# Side-chain swaps in a nanobody designed against Spiaf_0962

The target was the bacterial UPF0145 protein Spiaf_0962, possibly a single domain of it. The site was a largely helical surface, with an adjoining strand and loop, that mixed hydrophobic, polar and charged side chains.

Target sequence: MILVNTDFISGKQLDTLGIVKGTTVQSKHLGSDIMASFKTIVGGQLEGYTEMLNNARALATKRMVAEAEELGADGVINIRYYSSSITRNAAEVVVYGTAVKFG

Starting nanobody (VHH): QVQLVESGGGLVQAGGSLRLSCAASGSIALVWQVGWYRQAPGKQRELVAAILATDKIGYADSVKGRFTLSRDNAKNTVYLQMNSLKPEDTAVYYCNVQDEGNYWGQGTQVTVSS

Modelled complex:
Amino acid sequence: MILVNTDFISGKQLDTLGIVKGTTVQSKHLGSDIMASFKTIVGGQLEGYTEMLNNARALATKRMVAEAEELGADGVINIRYYSSSITRNAAEVVVYGTAVKFG
Amino acid sequence: QVQLVESGGGLVQAGGSLRLSCAASGSIALVWQVGWYRQAPGKQRELVAAILATDKIGYADSVKGRFTLSRDNAKNTVYLQMNSLKPEDTAVYYCNVQDEGNYWGQGTQVTVSS
Repeated sequence: MILVNTDFISGKQLDTLGIVKGTTVQSKHLGSDIMASFKTIVGGQLEGYTEMLNNARALATKRMVAEAEELGADGVINIRYYSSSITRNAAEVVVYGTAVKFG
Repeated sequence: QVQLVESGGGLVQAGGSLRLSCAASGSIALVWQVGWYRQAPGKQRELVAAILATDKIGYADSVKGRFTLSRDNAKNTVYLQMNSLKPEDTAVYYCNVQDEGNYWGQGTQVTVSS
């Protein structure tokens, strides 16, 4: 699956399949969830916040890709990430794009 | 309804090996973020190993180098290979999947005799 933020993929003609998206919300489980427990075994408070953000983006992206795969896509173009405040141990990440098939 | 099924526990002598499996069934989409926990009698449940959506893997110090976590996304299954087992590894082992909900399996007993 090819993922880009451009509206084209080099050397490909594209057929539009539709909008696909993925969302992650983690604020309600941080005290007892896997991410909080994982931080205690790898250490590092700054690394913990970075890990939380990276994980939220990875999960949202994987959900978007699963949606694109259900449509039979070869790629997703025009990818955009939207994120809300995480300063209270909460992360909301939305990723969306246009699923496409090669012509 | 979401179900997680652990398997592979049993009785083993110290120094032996076991491989635990956690298979997801029902409406769980994928096992992208999974933790293995254990709980010995009278003790709190503790995280033993976890894999994150970034594919980063972490281990508790007590099992590092002896336990190996792996994931088979095509089968919605996570494995915990436990080598060089010690009596102190005796516990009920649980898998936990975090998605939009928080899901636990029923647990599988691991007993390590000296």

All structures and binding outcomes were computational predictions, not measurements. Residues were numbered sequentially along each chain, without an antibody numbering scheme. Each variant carried one binder swap and was compared with its parent, the best design up to that point.

## 1. Position 54, CDR2

Changing threonine 54 to proline made the binder far less ready to bind, as modelled. The threonine had rested against target Asn54 and Asn55, whereas the variant could not be placed reliably. Proline's rigid ring and lack of an amide hydrogen may have disrupted the loop.

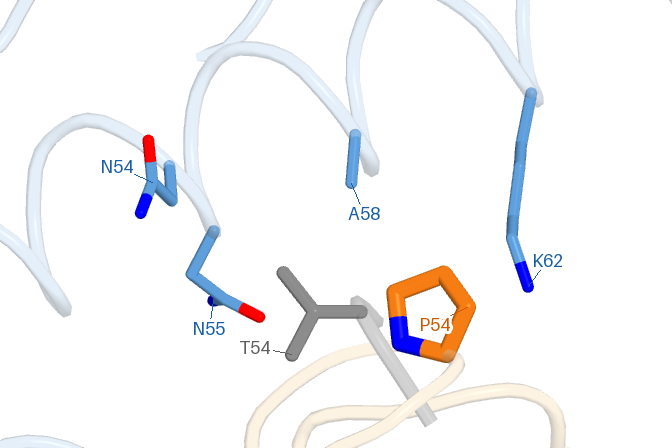
Threonine 54 (gray) to proline (orange), overlaid on the parent's pose near target Asn54, Asn55 and Lys62 (blue). The close-ups each come from a single predicted structure, whose polar contacts are dashed; the description keeps to bonds found in a majority of the models.

## 2. Position 33, CDR1

For glutamine 33 to glutamate, the predicted verdict was neutral, and the parent was retained. Both side chains hydrogen-bonded to target Asn55, so the added charge apparently offered little.

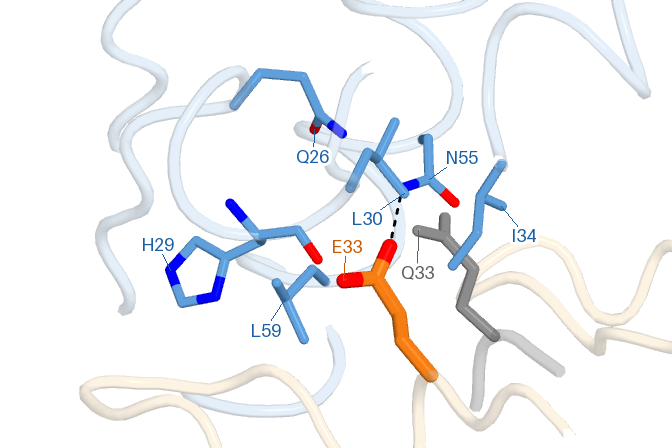
Glutamine 33 to glutamate, with target Gln26, Ile34 and Asn55.

## 3. Position 33, CDR1

The variant with glutamine 33 to tyrosine was expected to bind more avidly and became the parent. The hydrogen bond to target Asn55 gave way to packing against target Ile34 and Ser37, plausibly suiting an aromatic ring.

The pose also shifted. Binder Leu30 gained contact with target Lys62 and Arg63, including a backbone hydrogen bond to the latter, while binder Trp32 left Lys62 and binder Ala53 left target Ala58. The benefit may therefore have extended beyond the ring itself.

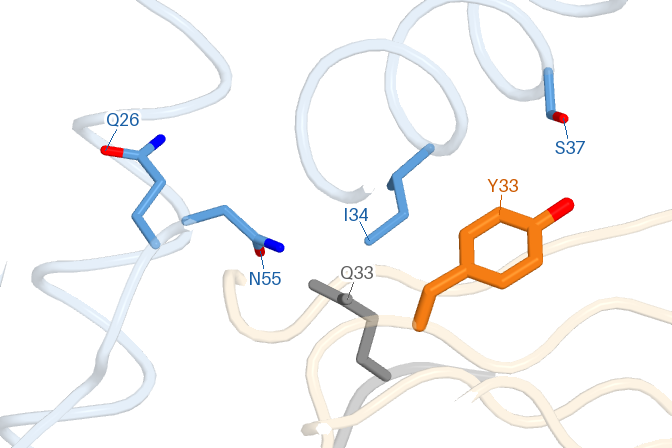
Glutamine 33 to tyrosine, with target Ile34, Ser37 and Asn55.

## 4. Position 30, CDR1

With leucine 30 to valine installed, predicted binding was inferior. Valine still lay against target Lys62 and Arg63 but lost the backbone hydrogen bond to Arg63. The shorter, branched side chain perhaps seated the loop less well, despite a new contact between binder Trp32 and the target's own Leu30.

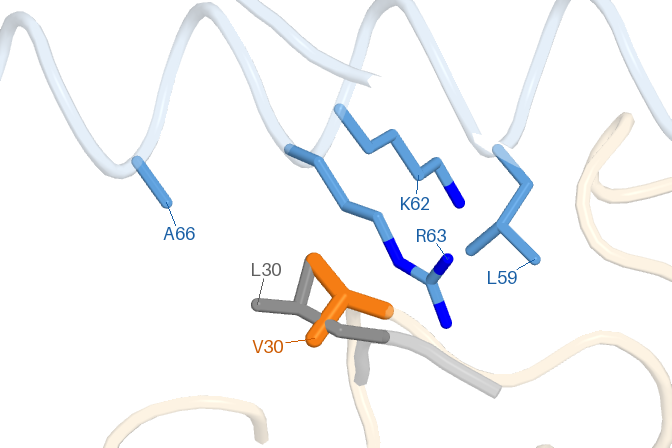
Leucine 30 to valine, with target Leu59, Lys62 and Arg63.

## 5. Position 98, CDR3

Shortening glutamine 98 to asparagine left modelled binding about as before, and the parent stood. Glutamine had packed against target Ile34, while asparagine only grazed target Leu30 and Ile34. Some CDR2 contacts with target Met35 and Phe38 also disappeared, at no evident cost.

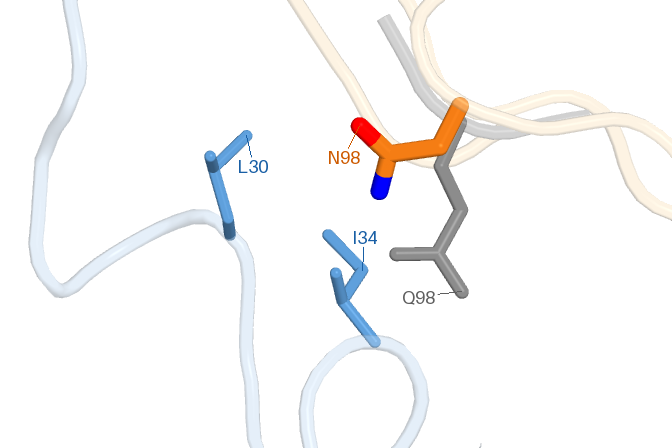
Glutamine 98 to asparagine, with target Leu30 and Ile34.

## 6. Position 52, CDR2

For leucine 52 to alanine, the computed verdict was unfavorable. Leucine had covered target Met35 and Phe38, but alanine reached only Phe38, and binder Lys56 lost its salt bridge to target Glu51. New packing by binder Tyr33 and Lys56 apparently did not compensate.

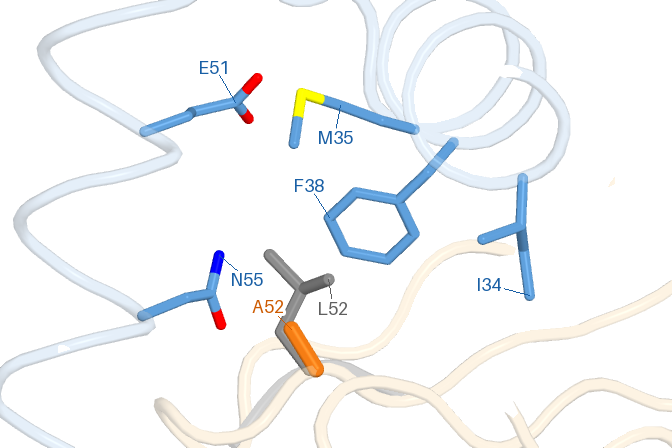
Leucine 52 to alanine, with target Met35, Phe38 and Glu51.

## 7. Position 32, CDR1

The variant with tryptophan 32 to phenylalanine was expected to bind less avidly. It kept contact with target Ile34, Ala56 and Leu59 and the backbone hydrogen bond to Asn55, but no longer reached strand residues Thr24 and Gln26. Binder Leu30 also let go of target Lys62 and Arg63. The larger indole probably spanned helix and strand better.

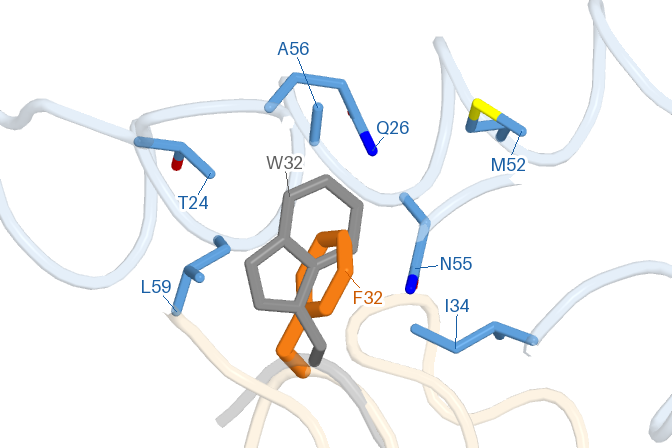
Tryptophan 32 to phenylalanine, with target Thr24, Gln26, Ile34 and Leu59.

## 8. Position 31, CDR1

With valine 31 to leucine installed, the model indicated an inferior binder. Leucine packed against target Leu59, which valine had only brushed, but binder Leu30 lost its backbone hydrogen bond to target Arg63. The extra bulk may have displaced the loop.

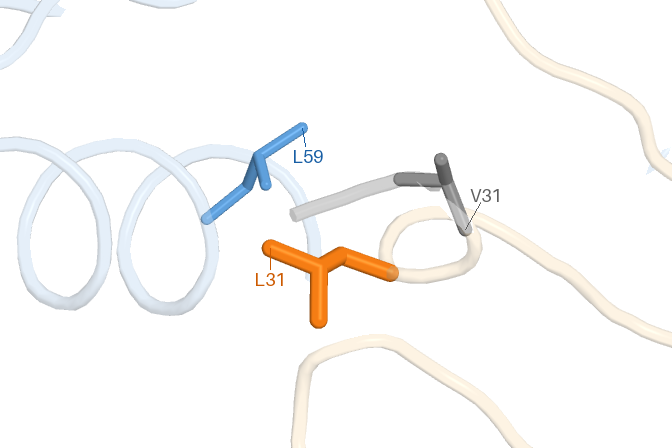
Valine 31 to leucine, with target Leu59.

## 9. Position 100, CDR3

Swapping glutamate 100 to serine left predicted binding roughly unchanged, and the swap was not kept. Glutamate had only skimmed target Leu30 and Arg63, and serine made no lasting contact, so there was seemingly little to lose in this parent.

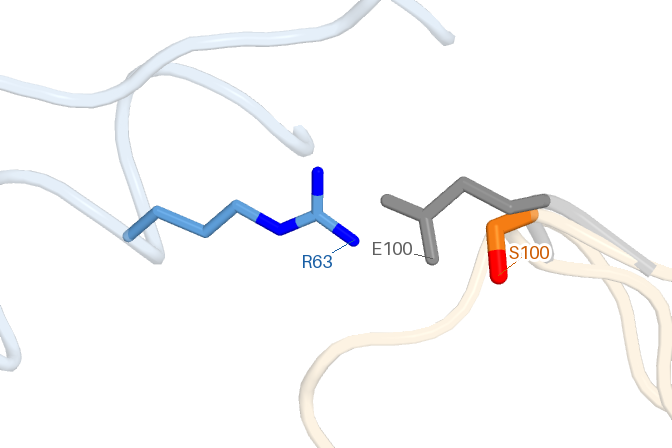
Glutamate 100 to serine, with target Arg63.

## 10. Position 58, CDR2

For glycine 58 to phenylalanine, the predicted verdict was favorable, and this variant became the parent. Glycine had scarcely met target Phe38, Ile41 and Val42, whereas the ring lay against Ile41, Val42 and Glu51. Binder Trp32 also gained target Phe38. Covering this hydrophobic patch probably outweighed some packing lost by binder Tyr33, Leu47 and Ala50.

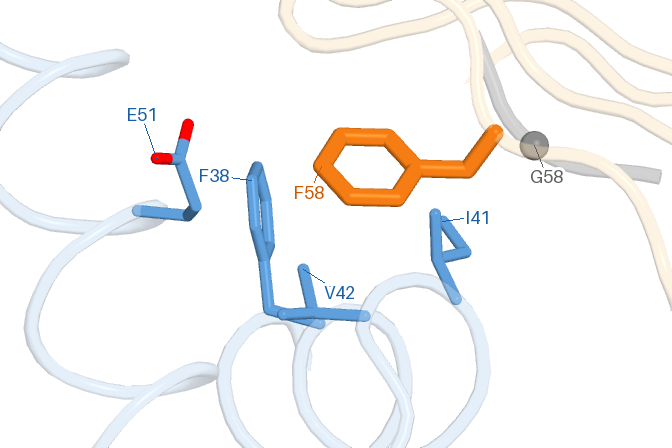
Glycine 58 to phenylalanine, with target Phe38, Ile41, Val42 and Glu51.

## 11. Position 53, CDR2

The variant with alanine 53 to glycine was expected to bind far less avidly. Alanine had made backbone hydrogen bonds to target Asn55 and Lys62 and packed against Leu59. Glycine merely grazed target Glu51, and binder Thr54 lost target Asn54. The missing methyl and greater flexibility may have unseated the loop.

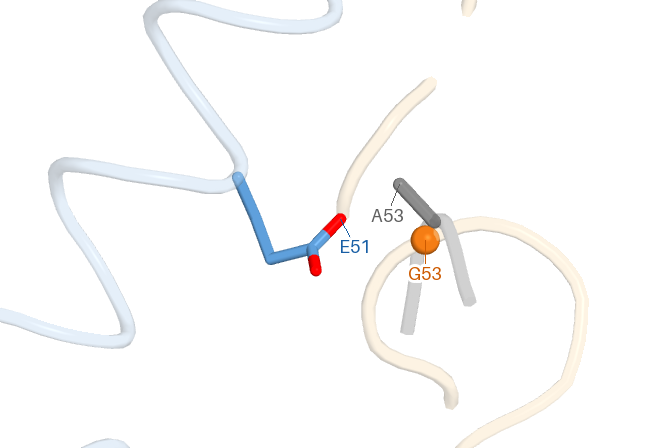
Alanine 53 to glycine near target Glu51, with the parent overlaid on the variant's pose.

## 12. Position 30, CDR1

With leucine 30 to glycine installed, computed binding was greatly inferior. Packing against target Lys62 and Arg63 and the backbone hydrogen bond gave way to faint contact with Leu59 and Arg63. Together with the valine result, this suggested that leucine's reach along the aliphatic stems of these basic residues mattered.

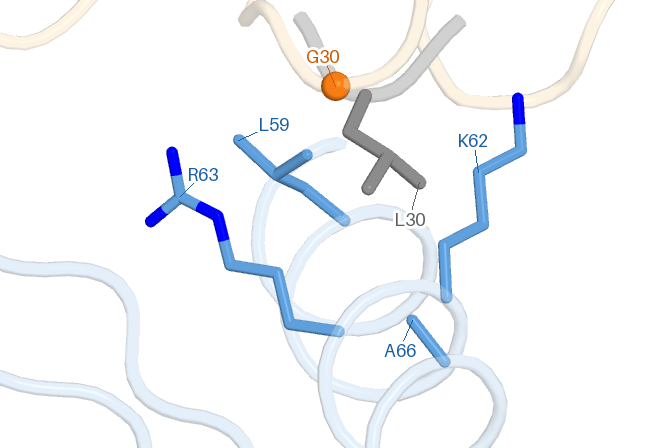
Leucine 30 to glycine, with target Leu59, Lys62 and Arg63.

## 13. Position 98, CDR3

Changing glutamine 98 to asparagine, now in the Phe58 parent, again left modelled binding about the same and was not adopted. A hydrogen bond to target Ser32 and packing against Ile34 dwindled to slight contact with Ile34 and Ser37, suggesting that neither contributed much.

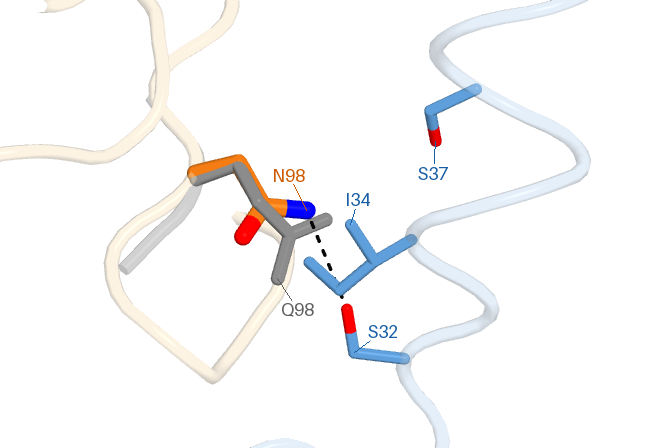
Glutamine 98 to asparagine, with target Ser32, Ile34 and Ser37.

## 14. Position 31, CDR1

For valine 31 to isoleucine, the predicted verdict was strongly unfavorable. Both residues made only marginal contact with target Leu59, although binder Glu100 lost its salt bridge to target Arg63. As with leucine, added bulk may have disturbed the loop, but the contacts did not explain so large a loss.

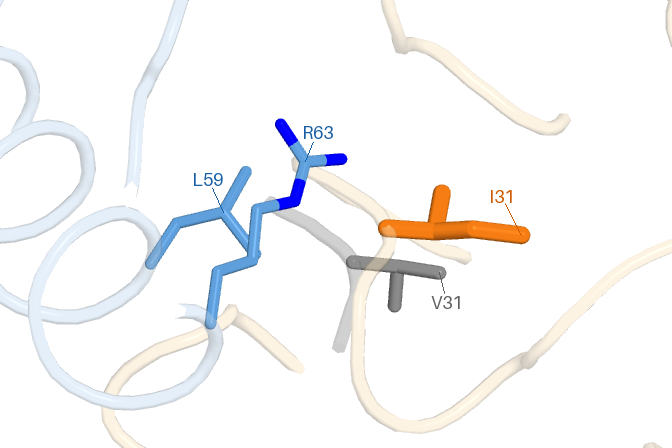
Valine 31 to isoleucine, with target Leu59 and Arg63.

## 15. Position 100, CDR3

The variant with glutamate 100 to histidine was expected to bind less avidly. In this parent, glutamate formed a salt bridge with target Arg63, which histidine hardly reached. Serine had been tolerated when that bridge was absent, so the charge may have mattered only once paired.

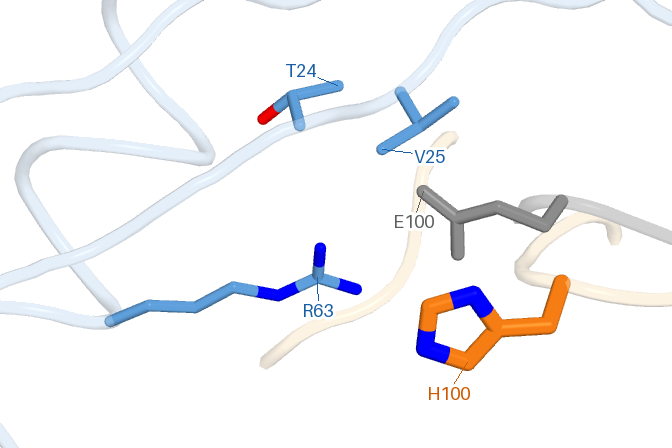
Glutamate 100 to histidine, with target Thr24, Val25 and Arg63.

## 16. Position 50, CDR2

With alanine 50 to tryptophan installed, predicted binding was inferior. Contact widened from target Ile41 to include Ile34, Ser37 and Phe38, but binder Leu30 lost packing against target Arg63 and binder Trp32 lost Phe38. The indole may have crowded an already occupied surface.

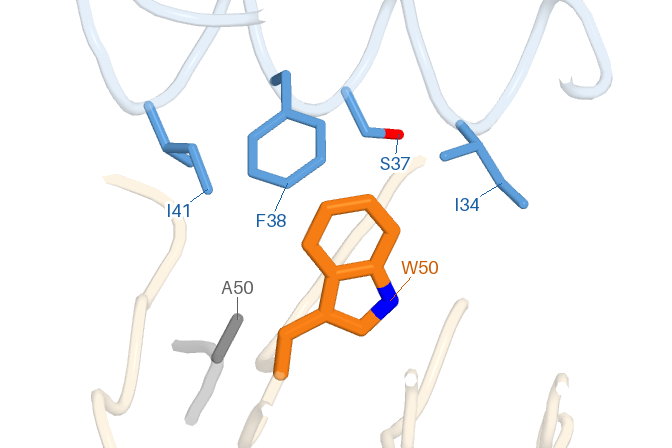
Alanine 50 to tryptophan, with target Ile34, Ser37, Phe38 and Ile41.

## The final design and the target's preferences

The best design combined glutamine 33 to tyrosine with glycine 58 to phenylalanine. It was predicted to bind far better than the starting nanobody, with moderate confidence in the modelled interface.

Final sequence: QVQLVESGGGLVQAGGSLRLSCAASGSIALVWYVGWYRQAPGKQRELVAAILATDKIFYADSVKGRFTLSRDNAKNTVYLQMNSLKPEDTAVYYCNVQDEGNYWGQGTQVTVSS

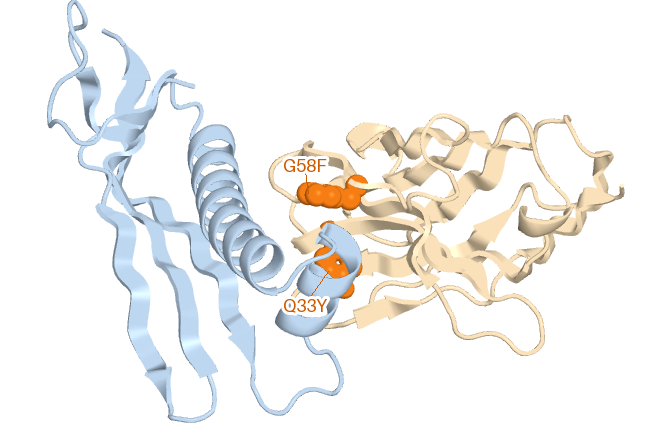
The final complex, with the target pale blue, the binder pale orange and the changed side chains as orange spheres.

The predictions favored aromatic coverage of the target's hydrophobic helical surface. Binder Tyr33 lay against target Phe38 and Ile41 and hydrogen-bonded to Ser37, binder Phe58 covered target Ile41 and Val42, and binder Trp32 reached from target Thr24 to Leu59. Leucine was preferred to smaller residues at binder position 30, against target Lys62 and Arg63, and at 52, against target Phe38.

They also favored keeping binder Ala53 and Thr54, with their backbone hydrogen bonds to target Asn55, and an acidic residue at 100 when it could pair with target Arg63. Binder Asp55 and Lys56 formed salt bridges with target Lys62 and Glu51, respectively, but were never varied. Position 98 tolerated a shorter amide.

The changes to avoid, by prediction, were glycine at binder positions 30 or 53, proline at 54, a smaller ring at 32, and added bulk at 31 or 50, where extra contact did not bring better computed binding.